The target is the molybdopterin synthase catalytic subunit from Luteolibacter: MHIEIHFTFESIQRPAANFPNREIGTELEFQGIVRELENGRALQGLQYEAYEPMARQVLAKHFAELAQIHPCESVIFIHRLGWVPVGEASLYIRVLSAHRGEALSFLAESVNRLKLDVPIWKQVKEP

The starting design is an 82-residue helical minibinder: QAKEEFRKFIRKYIRELPNLFDEFDVTLDTALEYWREARKAIREAEAAIDEDDEEKLKKARKKAEKIFKELMKEIKEEAENQ

Predicted starting complex, target first:
Amino acid sequence: MHIEIHFTFESIQRPAANFPNREIGTELEFQGIVRELENGRALQGLQYEAYEPMARQVLAKHFAELAQIHPCESVIFIHRLGWVPVGEASLYIRVLSAHRGEALSFLAESVNRLKLDVPIWKQVKEP
Amino acid sequence: QAKEEFRKFIRKYIRELPNLFDEFDVTLDTALEYWREARKAIREAEAAIDEDDEEKLKKARKKAEKIFKELMKEIKEEAENQ
């Protein structure tokens, strides 16, 4: 499986549609968009921080393990760090596979593992 | 305000743990275990902030402080055993 893990302080740019072979039948893309909270307060954005060396290692471990369970051809993971305004993406994941079932499973589990133990965190607006 | 004090705590924690992992050459598996413990406490506090519940936030902050202090101690003790 081809694995790419990127961190950026700039707006996330969608990767080019360069598929590794002609057996790819599924391109699944996911974006985590920063939302305005509803509990009586409006956010302007979120501050994202990461311990990048550990985050890369843990993500790579997770993707390698998930590839054994849900074989896919490629994953591209991009997380924006720093200030991310409401309405903009903080997270982008692209999964390529021959069939949609493995891509859907791989993506769902990737997000679950990301939330579990990858050292990327967010903070509400600074004073 | 309790939210402000909690944000100051989170900034301090976020800055210190990664530095301690690097300073004391903590293995990936060990760092992951400590991070999982800390993340549980952080998520409880974040939920309290989202609910705007001051009493729940105070309780979650005290719990997070205890966990953070315990993790700091464990990391330093492992380094001292080298």

The target site spans helical residues such as M54, Q57, V58, K61 and K115, loop residues including Y51 and D117 through P119, and strand residues such as E49, W121 and Q123.

Every structure and change in binding described here is computed, not measured. Each step mutates the current lead, meaning the best design so far, and only improvements carry forward. The starting design has no reliable modelled position on the target.

Does the binder hold the target better or worse with W35Y and E46D in its second helix?

Prediction: Worse; binding drops. One mutation shrinks an aromatic side chain and the other shortens an acidic one. Neither design docks convincingly, so contacts cannot explain the loss.

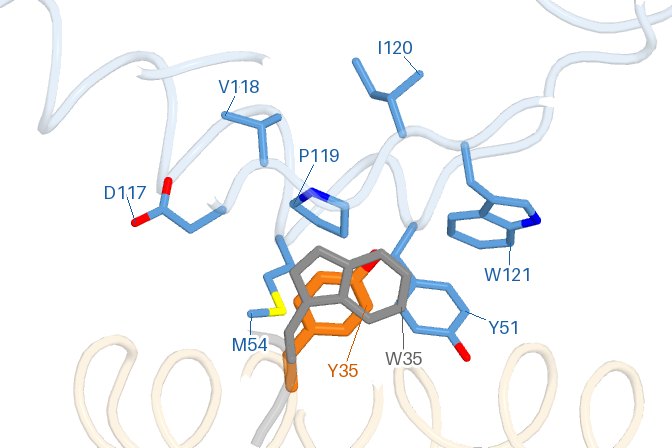
W35Y near target Y51, M54 and D117 through W121, with the old side chain gray, the new one orange and target residues blue. Only one of the repeated predictions is pictured each time, with dashes for its possible hydrogen bonds; only those that persist from model to model count as bonds in the text.

Is R15H, in the binder's first helix, helpful, harmful or neutral?

Prediction: Neutral. A long, positive side chain becomes a compact, mostly uncharged ring, and the binder's placement stays uncertain.

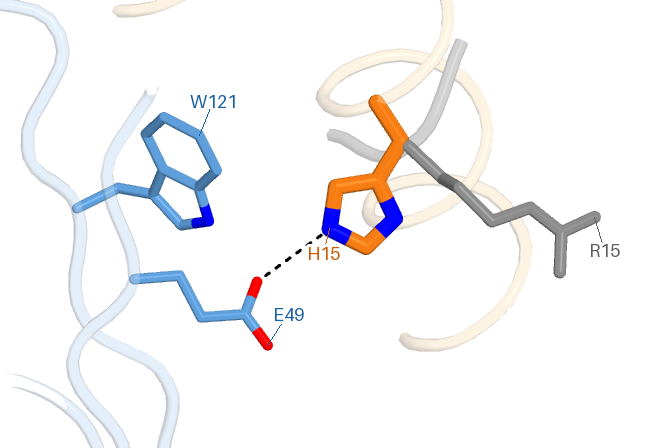
R15H with target E49 and W121.

What happens to affinity when D50E enters the second helix?

Prediction: Affinity holds steady. Glutamate keeps the negative charge and adds a little reach, but no clear binding position emerges.

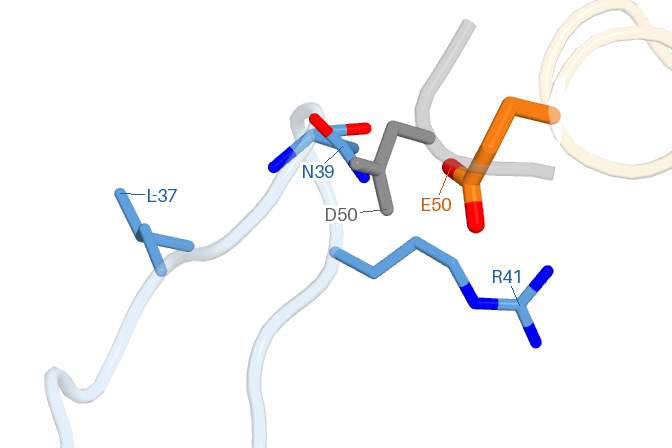
D50E with target L37, N39 and R41.

Is binding better or worse with R7E and R11L in the first helix, plus L32K and D50A in the second?

Prediction: Worse. The binder loses two arginines and an aspartate, gains a glutamate and puts a charge on the formerly nonpolar position 32. Without a trustworthy complex, the cause stays open.

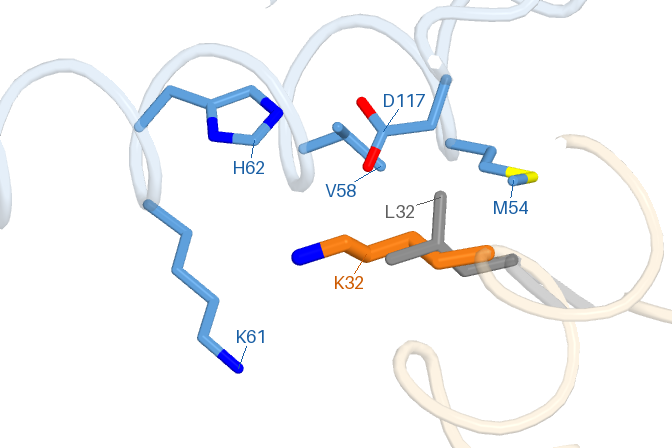
L32K with target M54, V58, K61, H62 and D117.

Does R43F, in the second helix, help, hurt or make no difference?

Prediction: It makes little difference. Trading a positive charge for an aromatic ring still leaves the binder without a definite place on the target.

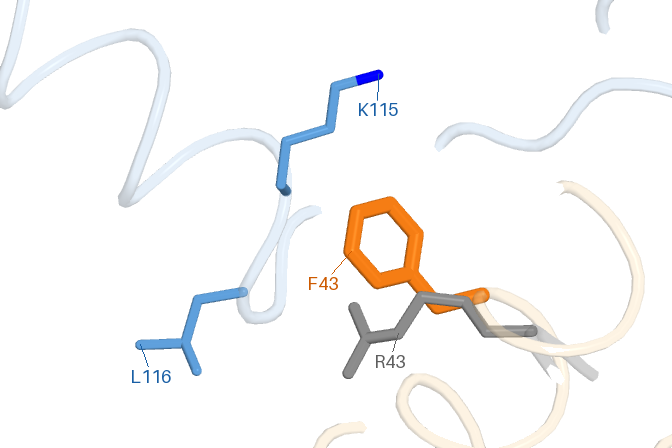
R43F with target K115 and L116.

How does affinity respond to D22E in the first helix and L28K in the second?

Prediction: Affinity falls. Replacing leucine with charged lysine is the bigger chemical change, but this step does not isolate it, and there are no dependable contacts to consult.

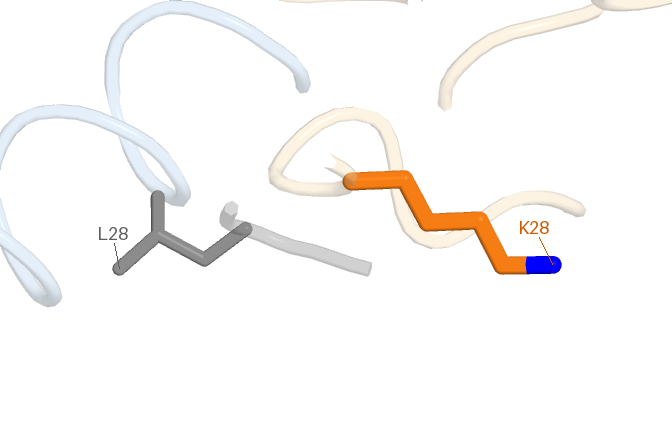
L28K, with the old binder laid onto the new pose and no target residue close enough to draw.

Would a variant with I10L and P18E in the first helix, and A31Q and R39S in the second, bind better or worse?

Prediction: Worse; binding drops. Two nonpolar positions turn polar and a long arginine becomes a small serine. The docking remains too uncertain to show which matters.

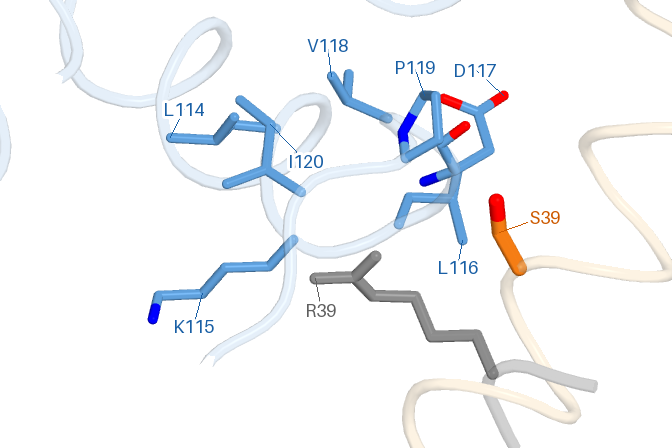
R39S with target L114 through I120.

How does R43E, in the second helix, rate?

Prediction: Neutral, and still without a settled placement. Positive, aromatic and negative side chains all fare about equally here in the starting design.

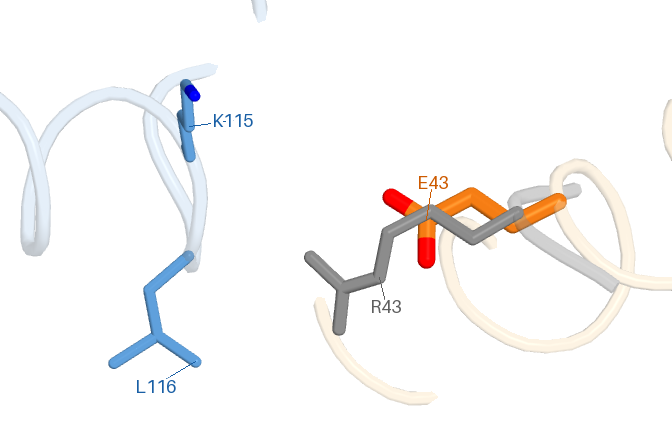
R43E with target K115 and L116.

What do P18K in the first helix and W35V in the second do to affinity?

Prediction: Affinity falls. Both steps that replace binder W35 have lost ground, hinting that its large ring is useful, though each includes another mutation and neither gives a reliable complex.

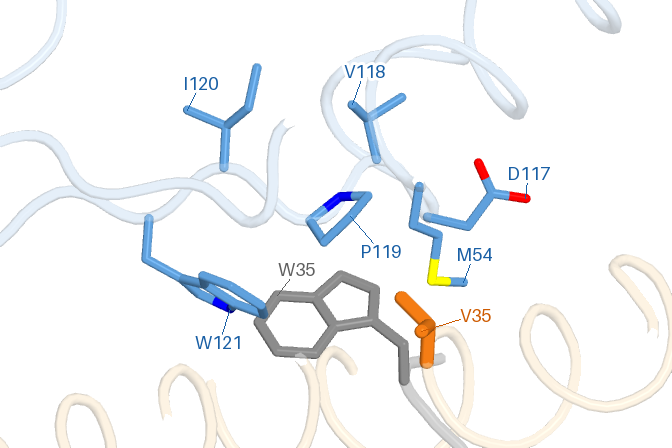
W35V with target M54 and D117 through W121.

Is binding better or worse with K3R, R7K and F21L in the first helix and L28P in the second?

Prediction: Worse. The first two mutations preserve charge, while F21L removes a ring and L28P could disturb its helix. With the interface unresolved, these are only possible causes.

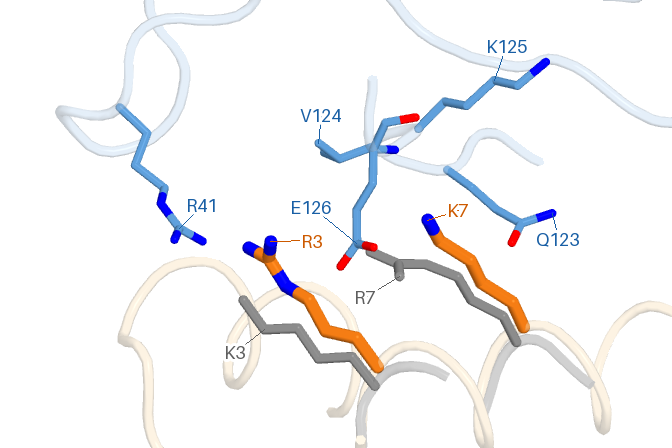
R7K and K3R with target R41 and Q123 through E126, the old binder laid onto the new pose.

Does P18F, in the first helix, help, hurt or change nothing?

Prediction: It helps, and this variant becomes the current lead. The binder now takes a well-defined position, with F18 nestled against target Y51, P119 and W121. A phenyl ring plausibly suits this cluster of rings, and removing proline may also steady the helix. The earlier P18E and P18K remove proline too, but their variants lose. That points toward the ring, although both come with other mutations.

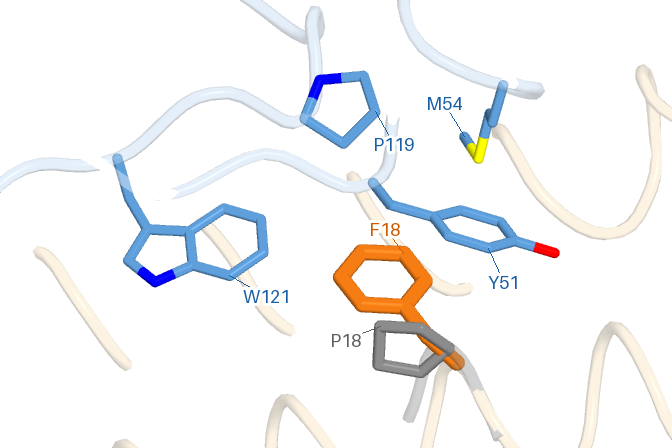
P18F with target Y51, M54, P119 and W121.

What happens to affinity with W35M in the second helix?

Prediction: Affinity falls sharply. In the current lead, W35 lies against target D117, P119 and W121; with methionine, the binder no longer docks reliably. A slim, flexible chain probably cannot replace the broad face of tryptophan, which also fits the losses in the tyrosine and valine variants.

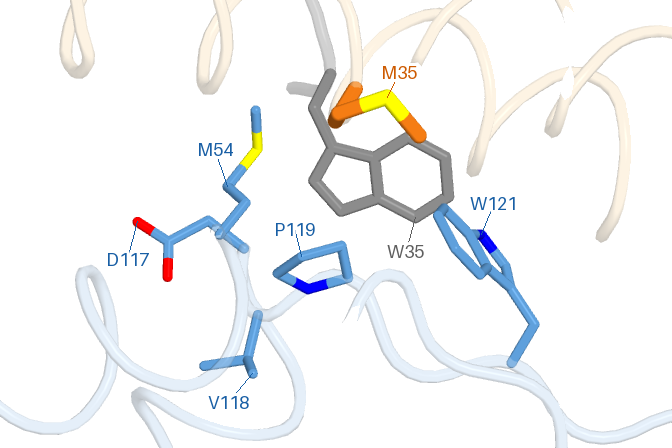
W35M with target M54, D117, V118, P119 and W121.

Does a variant with I14R in the first helix and D29T in the second bind better or worse?

Prediction: Neither; it is about the same, so the current lead stays. Arginine rests on target W121 as isoleucine does, perhaps through its hydrocarbon stem. Threonine gives up a glancing contact with target K61, and binder R11 loses its hydrogen bond to target Q123, at little net cost.

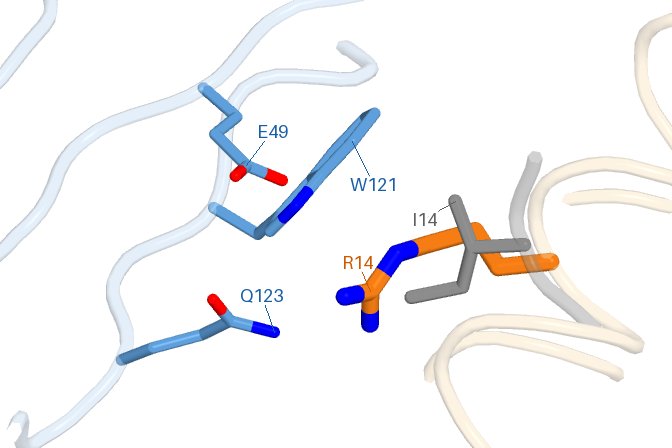
I14R with target E49, W121 and Q123.

Is R36E, in the second helix, helpful, harmful or neutral?

Prediction: It hurts. Binder R36 lies against target D117 and forms a salt bridge with it, whereas glutamate makes no lasting contact. Binder L32 also loses touch with that aspartate, while binder R39 moves against it. The likely problem is replacing an attractive charge pair with two negatives.

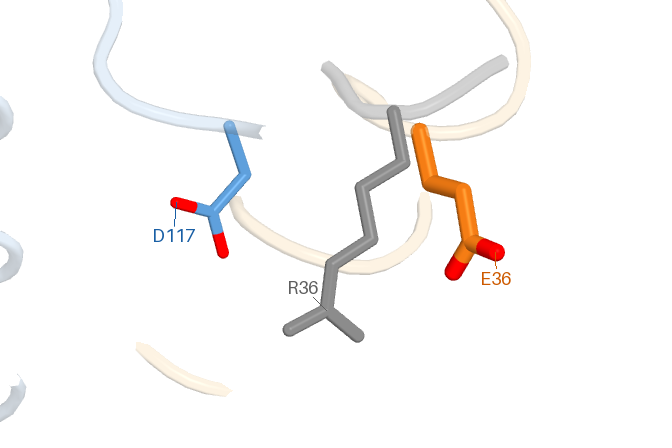
R36E with target D117.

How does affinity change with L28Q in the second helix?

Prediction: Affinity falls. Both side chains touch target Q57, but binder A31 loses its contact with target M54. Leucine may seat this part of the helix better, consistent with the losses in the variants carrying lysine or proline here.

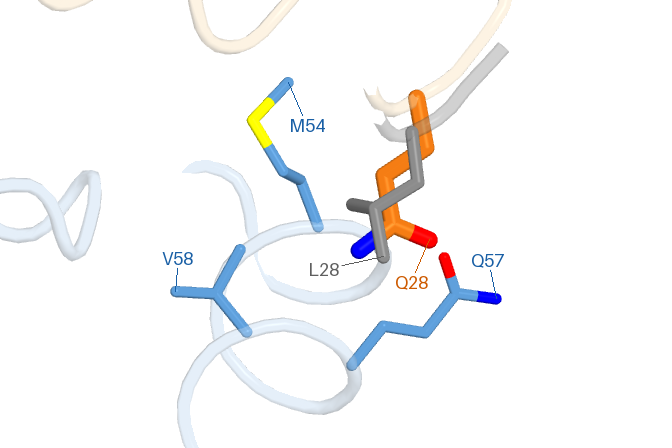
L28Q with target M54, Q57 and V58.

With L32M in its second helix, does the binder grip the target better or worse than the current lead?

Prediction: Far better, and the mutation joins the current lead. Leucine touches target M54, V58 and D117; methionine keeps the latter two and exchanges M54 for K61. Binder W35 gains a hydrogen bond to the target's V118 backbone, and binder R39 now leans on target K115. Unbranched, flexible methionine may let the helix settle more snugly while keeping this position nonpolar.

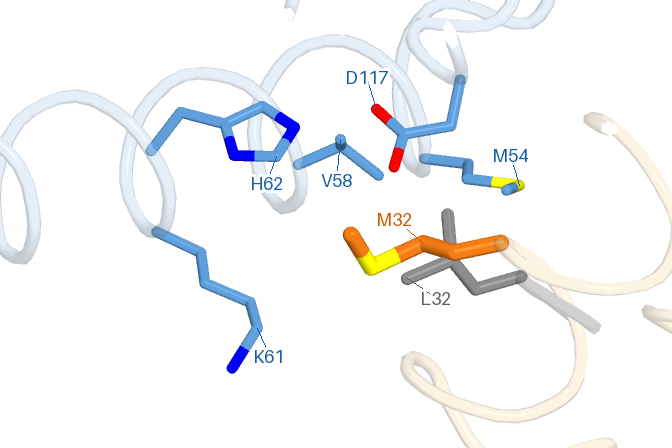
L32M with target M54, V58, K61, H62 and D117.

How do I14V and R15H, both in the first helix, rate together?

Prediction: They help, and both carry forward. Valine stays on target W121, and histidine forms a hydrogen bond to target E49 where arginine has no stable partner. Binder R7 gains a backbone hydrogen bond to target Q123, while binder R11 and F21 meet target W121 and Y51, respectively. Binder R39 loses a hydrogen bond to the target's V118 backbone.

The smaller side chains may let the first helix approach more closely. R15H alone is neutral in the starting design, so any benefit from it may require valine or an established interface.

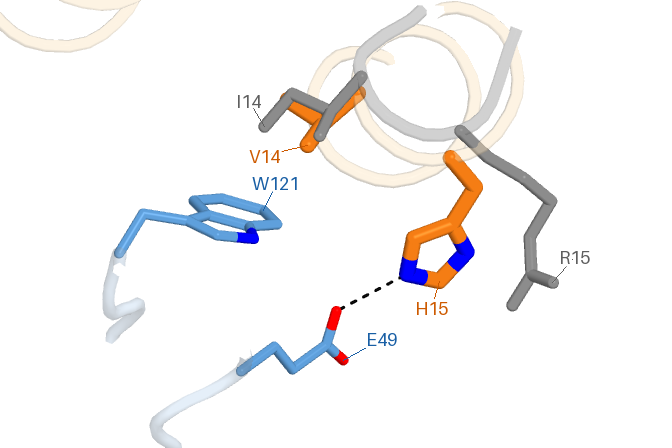
I14V and R15H with target E49 and W121.

What happens to affinity with R7S and I10F in the first helix, plus W35H and R36S in the second?

Prediction: Affinity falls steeply, and the binder's placement becomes uncertain. In the current lead, R7 contacts target Q123 and V124, and binder I10 grazes target W121 and Q123. Binder W35 covers target D117 through P119 and W121, while binder R36 pairs with target D117. Losing the tryptophan and the salt bridge probably contributes, since replacing either residue alone also hurts.

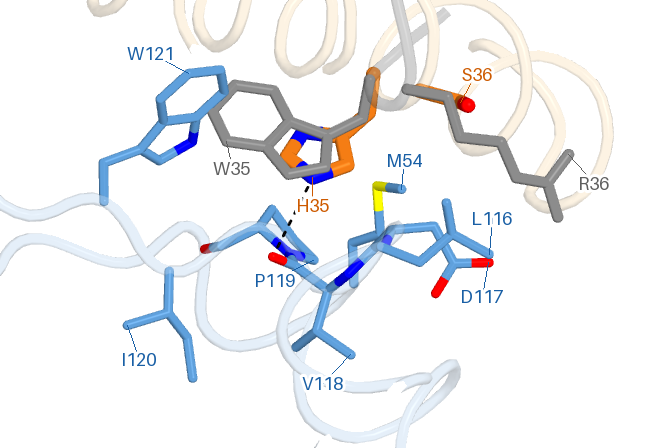
W35H and R36S with target M54 and L116 through W121.

Is binding better or worse with F9L and L20A in the first helix, and D50A and E51K in the second?

Prediction: Better; binding improves, and all four are kept. Binder A50 just brushes target R41, and the other three positions have no persistent target contact before or after. Binder D22 even loses its hydrogen bond to target Y51. The contacts do not explain the gain; altered internal packing or a more positive overall charge might.

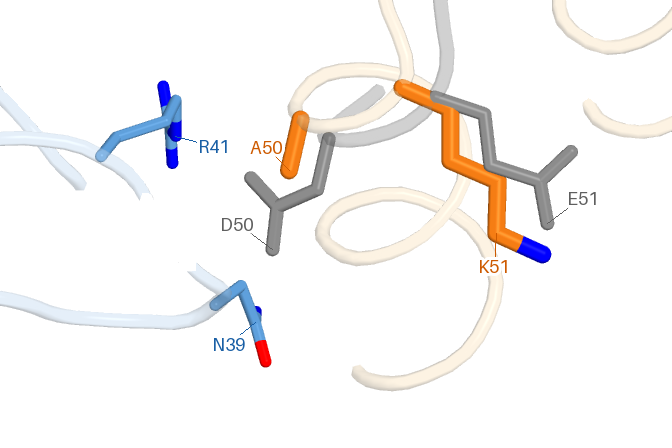
D50A and E51K with target N39 and R41.

That variant is the best design overall, predicted to bind far better than the start. It carries F9L, I14V, R15H, P18F, L20A, L32M, D50A and E51K.

Its sequence is: QAKEEFRKLIRKYVHELFNAFDEFDVTLDTAMEYWREARKAIREAEAAIAKDDEEKLKKARKKAEKIFKELMKEIKEEAENQ

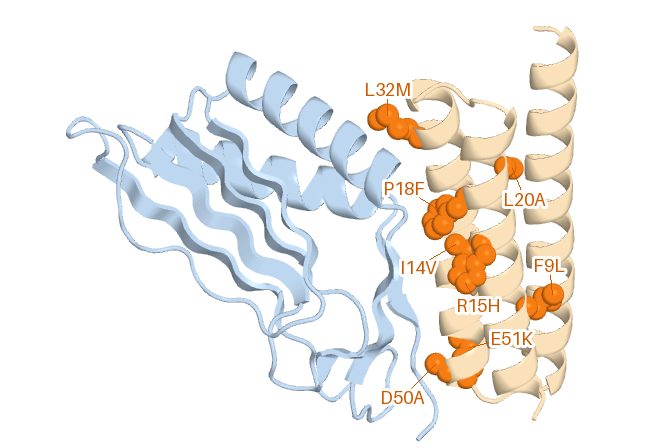
The final complex, with the target pale blue, the binder pale orange and side chains that differ from the start as orange spheres.

The predictions favor a binder that covers the target's Y51, P119 and W121 with aromatic rings: phenylalanine at binder position 18 and tryptophan at 35, the latter also hydrogen bonding to the target's V118 backbone. Binder I10, V14, F21 and I42 add nonpolar contacts around them. Near target Q57, V58 and K61, the preferred side chains are leucine at binder position 28 and flexible methionine at 32.

Around that core, the predictions favor matched polar partners, most clearly binder R36 against target D117. In the final model, binder H15 also hydrogen bonds to target E49, and binder R39 and R43 to the target's K115 backbone, though their separate contributions are uncertain. The changes expected to weaken binding, and so to avoid, are shrinking binder W35, making position 36 acidic and putting a polar side chain at 28.